Sequence changes in a nanobody designed against FliT

The target was the bacterial flagellar protein FliT: MEDLKQLLLRCEVYLQQGDWDKLTETLNGIGQEHFKKLDLQTAQECLRIIEHLIAEGERARNKLAESLVNLKRFKEGYGI

The starting binder was this nanobody, numbered sequentially rather than by an antibody scheme: EVQLVESGGGLVQPGRSLTLSCAASGFTISDNRMGWYRQAPGKQRELVAVILSDVTAYADSVKGRFTISRDNAKNSIYLQMNSLRPEDTALYYCAAYVSLSGPYKRYWGQGTQVTVSS

Predicted starting complex, target first:
């Protein structure tokens, strides 16, 4: 079973590269077994990486949403 | 105050090697996620390598050529860059993810320039 810390660091690389296919594939490979038998220090490290991934993912989604809102405003400016 | 100071950049020929250093102060690096990013003119900043404890990960474009490492005694991280190519030309930044008394924040150094050219 691959180490959770290693999987999460790979997710960070894929997210920063915008490689959504590899990011999704890697995330889909994370299951409940990865969270068993973690010592406290490792669990805290993994949680910090997870929080970072969520924040970065939300920023990427928000940038897309802003672009779509701007496109909608151009459409409304034409009265259509 | 968290500070990250990069050094070791320069002008090198293709195929040569260069080692970047990042000295950290204001926090202890041993338990903190750290990494190297780079930004070429007109491009977005990209993650090159990341280290946490004994685990590392690399961007596909540098895997096999670059190695990130840590020296806890010197409170520093390094980037060994081998088989350098012109496309590695960029401003290289050290980054750390640190919590002092609040939430974790990402801190940046000033950057060190690497230019790979004949």
């Amino acid at each position: 079973m691959e180490d959770l810390k290693q999987l999460l660091l790979r997710c960070e690389v894929y997210l920063q590269q915008g490689d959504w296919d590899k990011l999704t594939e890697t995330l889909n490979g994370i299951g409940q077994e990865h969270f068993k038998k973690l010592d406290l220090q490792t669990a805290q490290e993994c949680l910090r990486i997870i929080e970072h991934l969520i924040a970065e993912g939300e920023r990427a989604r928000n940038k897309l949403a802003e672009s779509l809102v701007n496109l909608k405003r151009f459409k409304e400016g034409y009265g259509i | 105050e968290v500070q990250l100071v990069e050094s070791g950049g320069g002008l090198v020929q293709p195929g040569r090697s260069l080692t970047l250093s990042c000295a950290a102060s204001g926090f202890t690096i041993s338990d903190n996620r750290m990494g190297w990013y780079r930004q070429a003119p007109g491009k977005q900043r990209e993650l090159v390598a990341v280290i946490l404890s004994d685990v590392t990960a690399y961007a596909d474009s540098v895997k096999g050529r670059f190695t990130i490492s840590r020296d806890n005694a010197k409170n520093s991280i390094y980037l060994q860059m081998n088989s350098l190519r012109p496309e590695d030309t960029a401003l290289y930044y050290c980054a750390a993810y640190v919590s002092l008394s609040g939430p974790y924040k990402r801190y940046w150094g000033q950057g060190t320039q690497v230019t790979v050219s004949s």

All structures and effects of sequence changes were inferred from computer predictions, and none was measured.

The first candidate carried Y104D in CDR3 and was predicted to bind better than the start. The tyrosine had rested against the target's R48 and hydrogen bonded to it. Aspartate formed a salt bridge instead, and the binder's N32 gained a hydrogen bond to the same arginine. A complementary charge probably suited R48 more than an aromatic ring did. Y104D was carried forward.

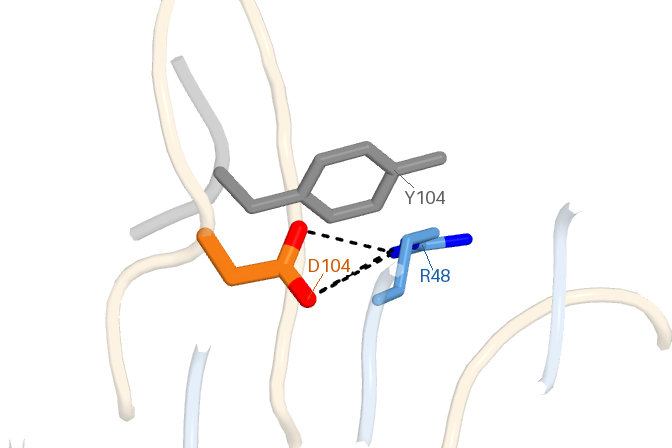
Y104D is shown beside the target's R48, with the old side chain in gray, the new one in orange and target residues in blue. The close-ups each come from a single predicted structure, whose polar contacts are dashed; the text follows the consensus of the predictions, so the two can differ.

A57V, in CDR2, ranked about level with the best design so far. Alanine had touched the target's L9 and R10, and valine reached V13 as well. Other contacts shifted, including the loss of a backbone hydrogen bond between the binder's T56 and the target's Q6, so gains and losses may have cancelled. Alanine stayed.

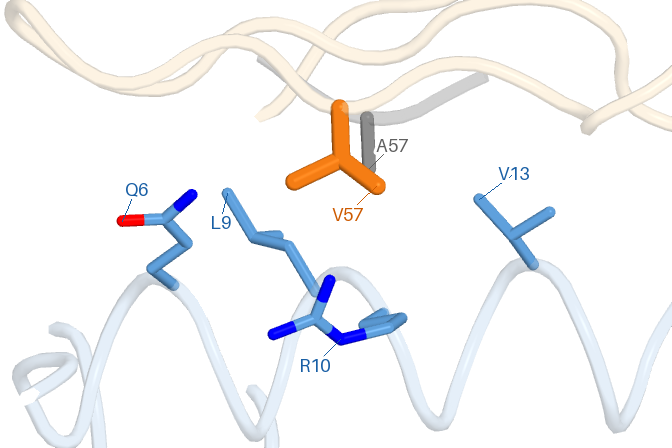
A57V is shown with the target's Q6, L9, R10 and V13.

R33Y, in CDR1, brought a large predicted loss. Arginine had lain against the target's L9 and H52, and in the starting design it had also paired with the target's E12. The tyrosine variant could not be placed reliably on FliT. A rigid, neutral ring may be a poor substitute for a flexible, positive side chain here.

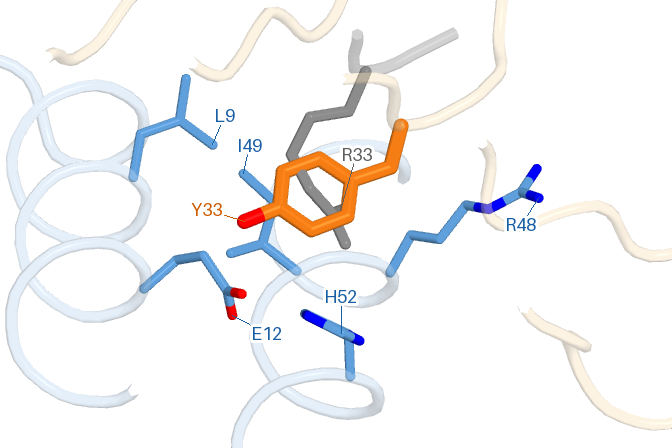
R33Y is shown with the target's L9, E12, R48, I49 and H52.

For D31Y/S53D, the predicted effect was positive. In CDR1, Y31 kept the backbone hydrogen bond to the target's R48 and added packing against Q41. In CDR2, D53 traded serine's hydrogen bond to the target's E45 for a salt bridge with K5, although this put two negative charges close together. Either new interaction could have helped, and both changes were kept.

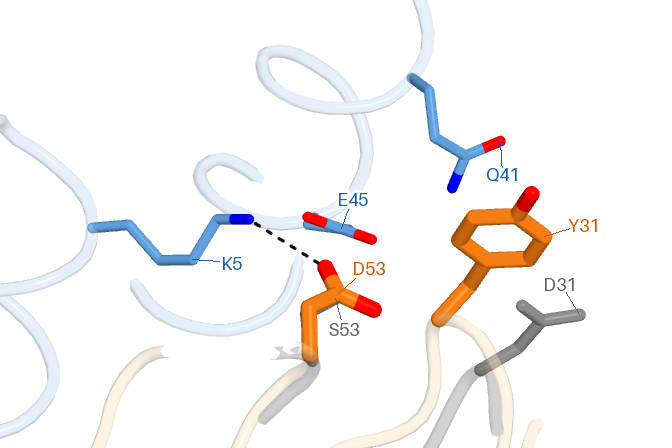
D31Y/S53D is shown with the target's K5, Q41 and E45.

A57V was tried again on this new background and ranked worse. Valine again reached the target's V13, but the binder's T56 lost its backbone bond to the target's Q6, and the binder's L52 came away from the target's I49. The branched side chain seemed to make its extra contact at its neighbours' expense.

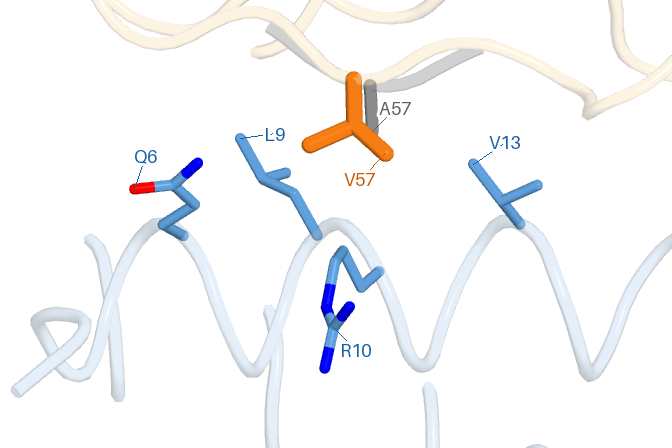
A57V is drawn among the target's Q6, L9, R10 and V13.

V55A, in CDR2, gave a predicted gain. Alanine still touched the target's K5 and Q6 but no longer reached L9. Elsewhere, the binder's D60 gained a backbone hydrogen bond to the target's Q17, while the binder's R33 lost contact with the target's I49. A smaller side chain may have let the loop settle more comfortably against the helix. V55A joined Y104D and D31Y/S53D in the best design so far.

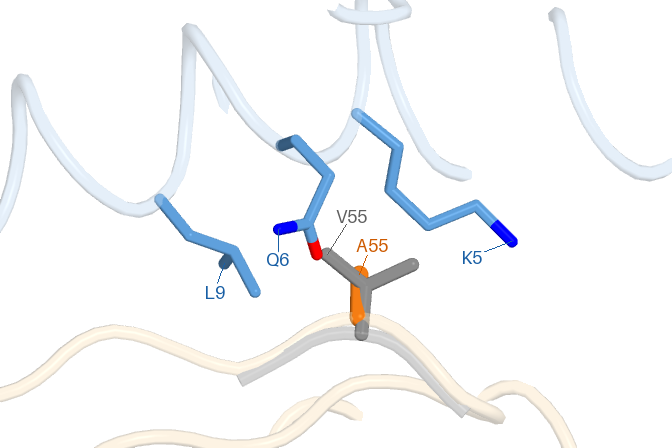
V55A is shown with the target's K5, Q6 and L9.

The candidate D53E/A57Y was predicted to bind far worse. E53 preserved the salt bridge to the target's K5 but now pressed against the like-charged E45. Y57 added contact with the target's V13 and a hydrogen bond to Y14. Meanwhile, the binder's R33 stopped packing against the target's E12 and H52, and the binder's A55 left the target's Q6. The added bulk may have disturbed the fit, though neither change was tested alone.

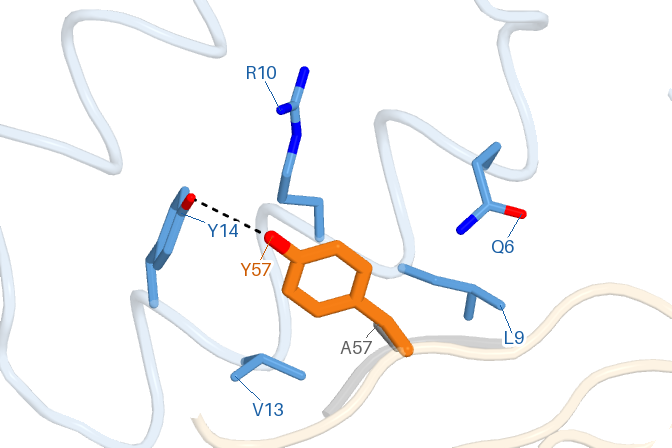
A57Y is shown with the target's Q6, L9, R10, V13 and Y14.

Y31E had a negative predicted effect. In the best design so far, tyrosine lay against both Q41 and E45 of the target. Glutamate retained Q41 and the backbone bond to R48 but lost E45, as might be expected of two acidic side chains. The bond between the binder's D60 and the target's Q17 also disappeared.

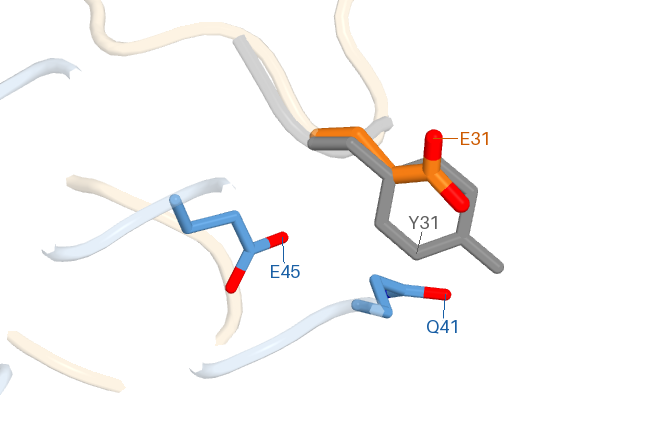
Y31E is shown with the target's Q41 and E45.

Y31N/D104F ranked far worse. Asparagine replaced tyrosine's contacts with a hydrogen bond to the target's Q41. Phenylalanine leaned on the target's R48 but could not form a salt bridge, and the binder's residues 31, 32 and 97 all lost their hydrogen bonds to that arginine. The unravelling of this polar network was a plausible cause, though it could not be assigned to one change.

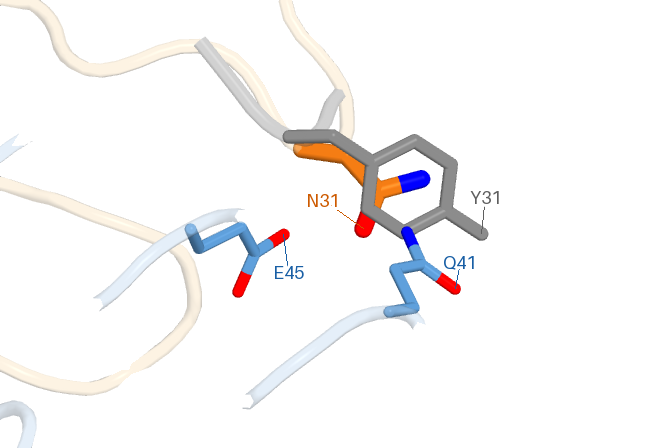
Y31N is shown with the target's Q41 and E45.

Y31K/T56L produced a predicted loss. Both positions kept their backbone hydrogen bonds, K31 to the target's R48 and L56 to its Q6. Lysine, however, gave up tyrosine's packing against the target's Q41 and E45 and formed no salt bridge with the latter. An opposite charge nearby did not guarantee a pairing.

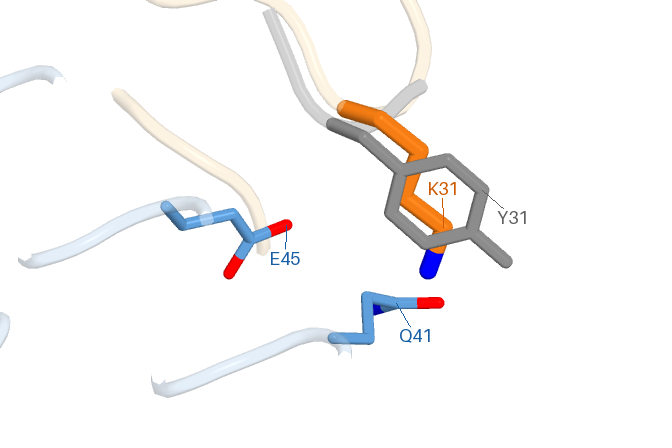
Y31K is shown with the target's Q41 and E45.

With A57K, the predicted effect was strongly negative. Alanine had sat against the target's L9 and R10, whereas the lysine variant gave no dependable binding arrangement. A long, positive side chain could both crowd this spot and repel R10, but there were no reliable new contacts to confirm that.

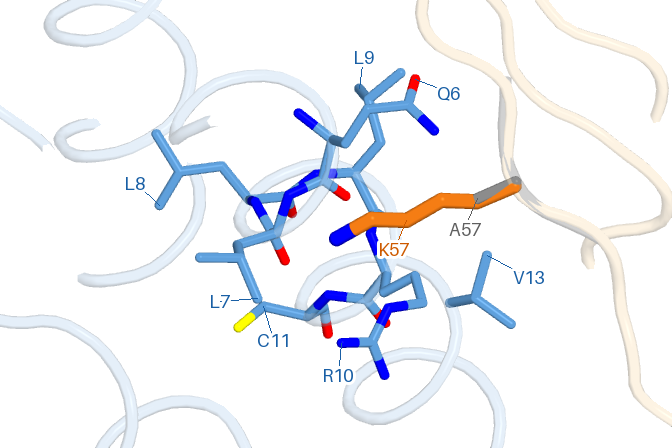
A57K is laid onto the earlier design's pose, with target residues including Q6, L9, R10 and V13.

A59V, in CDR2, left the ranking essentially unchanged. Alanine had only grazed the target's V13 and Q17, and valine made fuller contact with Q17. In exchange, the binder's D60 lost its bond to that glutamine, and the binder's R33 and L47 lost packing against the target's E12. The trade appeared even, and the change was not kept.

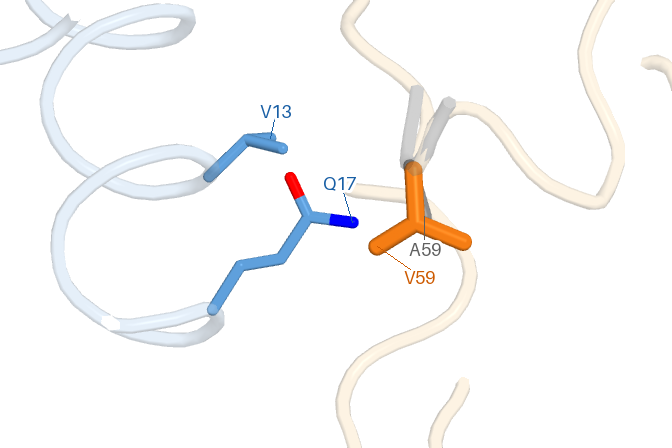
A59V is shown with the target's V13 and Q17.

V98W, in CDR3, was predicted to bind far worse. Both valine and tryptophan made only marginal contact with the target's R48, and little shifted elsewhere. The bond from the binder's D60 to the target's Q17 was lost, but A59V had lost it without a penalty. The contacts did not explain so large a drop.

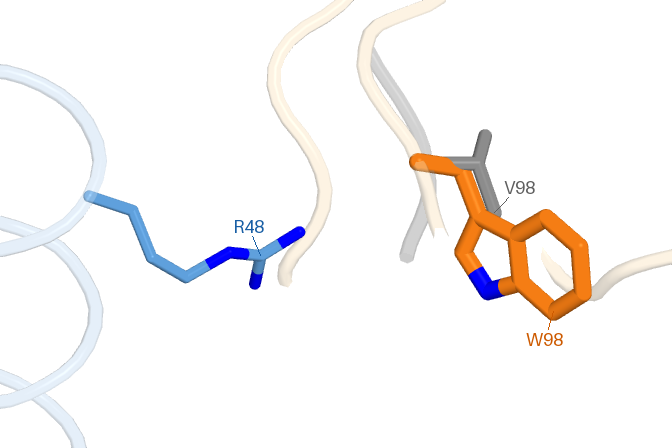
V98W is shown beside the target's R48.

Y31T ranked worse than the best design so far. Threonine preserved the backbone bond to the target's R48, which needs no particular side chain, but it touched neither Q41 nor E45. Its hydroxyl made no hydrogen bond to the target to compensate for the missing ring.

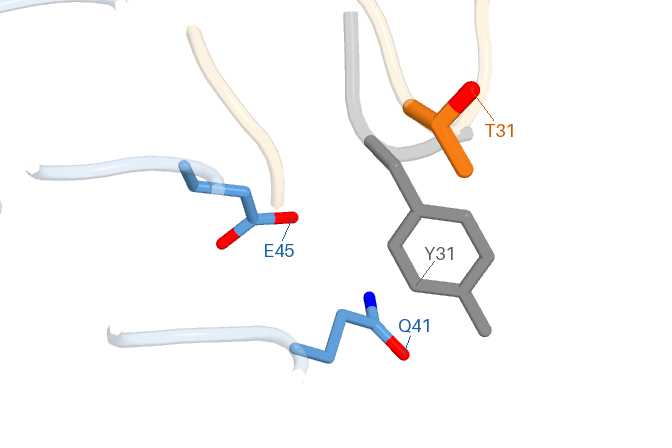
Y31T is shown with the target's Q41 and E45.

Y31V led to a predicted loss. Valine, similar to threonine in shape but nonpolar, likewise kept only the backbone bond to the target's R48. In both candidates the binder's D60 also let go of the target's Q17. Their shared outcome suggested that lost contact with the target's Q41 and E45 mattered more than polarity.

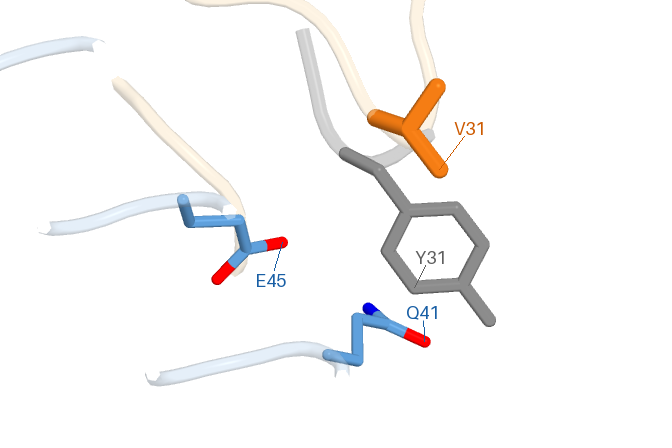
Y31V is shown with the target's Q41 and E45.

For D53R/A55L, the predicted loss was large. D53 had paired with the target's K5, and A55 had nestled against K5 and Q6, but the new complex was too uncertain to interpret. Arginine would bring a positive charge toward that lysine, and leucine would add bulk where trimming had helped. Either or both could have been responsible.

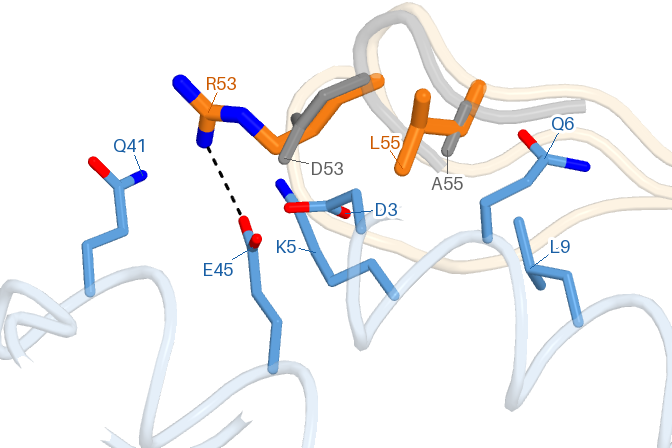
D53R/A55L is shown with the target's D3, K5, Q6, L9, Q41 and E45.

R33H/Y58W ranked far worse. No trustworthy placement emerged for this candidate. R33 had formed a salt bridge with the target's E12 and lain along L9 and H52, whereas the binder's Y58 only brushed the target's V13. Histidine is shorter than arginine and mostly uncharged, which, together with the R33Y result, made it the likelier cause.

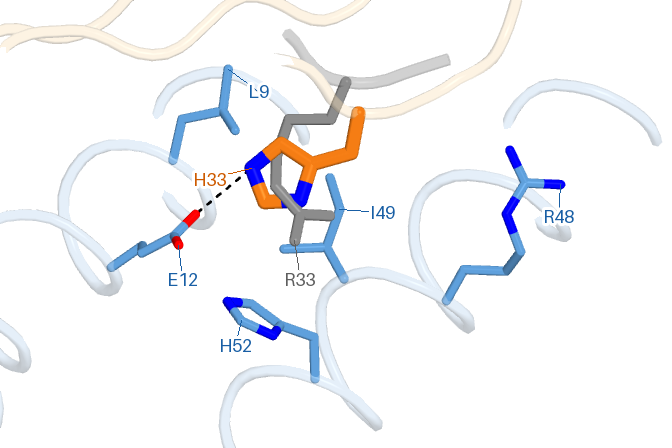
R33H is shown with the target's L9, E12, R48, I49 and H52.

Y31S/Y58W had a roughly neutral predicted effect. Serine hydrogen bonded to the target's Q41 and E45, stayed in close contact with E45 and kept the backbone bond to R48, so a ring was apparently not essential at position 31. W58 remained at the fringe of the target's V13, and its tolerance here pointed further to R33H in the previous candidate. Neither change was kept.

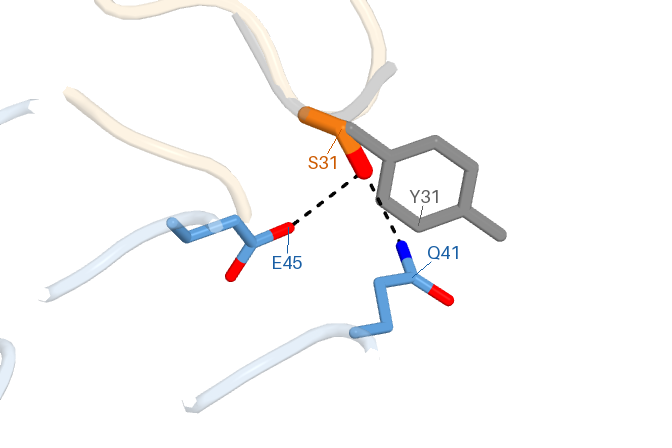
Y31S is shown with the target's Q41 and E45.

T56L alone was predicted to bind about as well as the best design so far. The backbone bond to the target's Q6 survived, and the binder's L47 added one to the target's Q16. This suggested that the loss with Y31K/T56L had come mainly from the lysine. Threonine was retained.

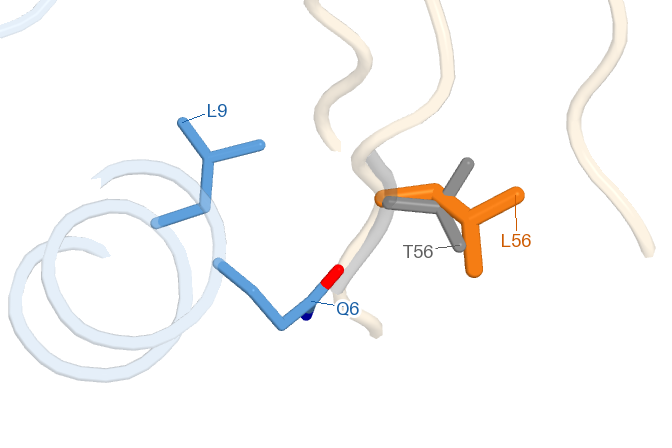
T56L is shown with the target's Q6 and L9.

The best design overall carried D31Y/S53D/V55A/Y104D. It ranked far better than the start, and its interface was predicted with confidence.

Its sequence was: EVQLVESGGGLVQPGRSLTLSCAASGFTISYNRMGWYRQAPGKQRELVAVILDDATAYADSVKGRFTISRDNAKNSIYLQMNSLRPEDTALYYCAAYVSLSGPDKRYWGQGTQVTVSS

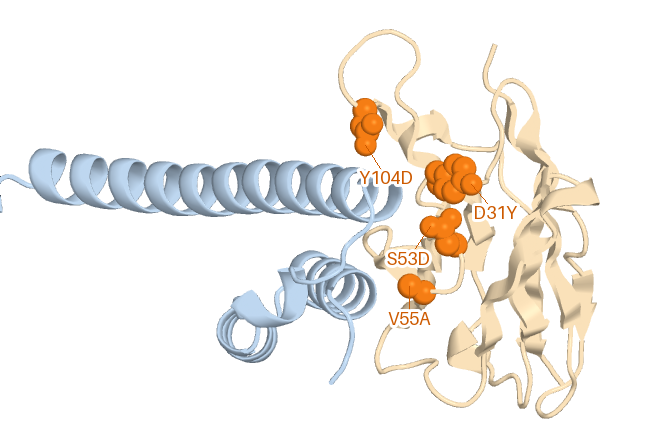
The whole final complex is shown with FliT in pale blue, the binder in pale orange and the side chains that differ from the start as orange spheres.

Against this helical surface of FliT, the predictions favored a binder that met exposed charges with opposite ones. The binder's D104 paired with the target's R48, supported by hydrogen bonds from binder residues 31, 32 and 97. The binder's R33, D53 and D60 paired with the target's E12, K5 and K22, respectively. Single changes supported aspartate at 104 and arginine at 33, while position 53 was changed only alongside others and position 60 was never varied.

The predictions also favored a close fit along the target helix running from K5 to Q17. The binder's L47, V50 and L52 supplied hydrophobic contact there, and alanine was the preferred residue at 55 and 57. Binder position 31 did best with a side chain that engaged both Q41 and E45 of the target, either tyrosine by packing or, alongside Y58W, serine by hydrogen bonding. Binder positions 56, 58 and 59 each tolerated a substitution without benefit. The predictions argued against replacing R33, removing the negative charge at 53 or 104, placing large side chains at 55, 57 or 98, and giving position 31 a residue that lost touch with the target's E45.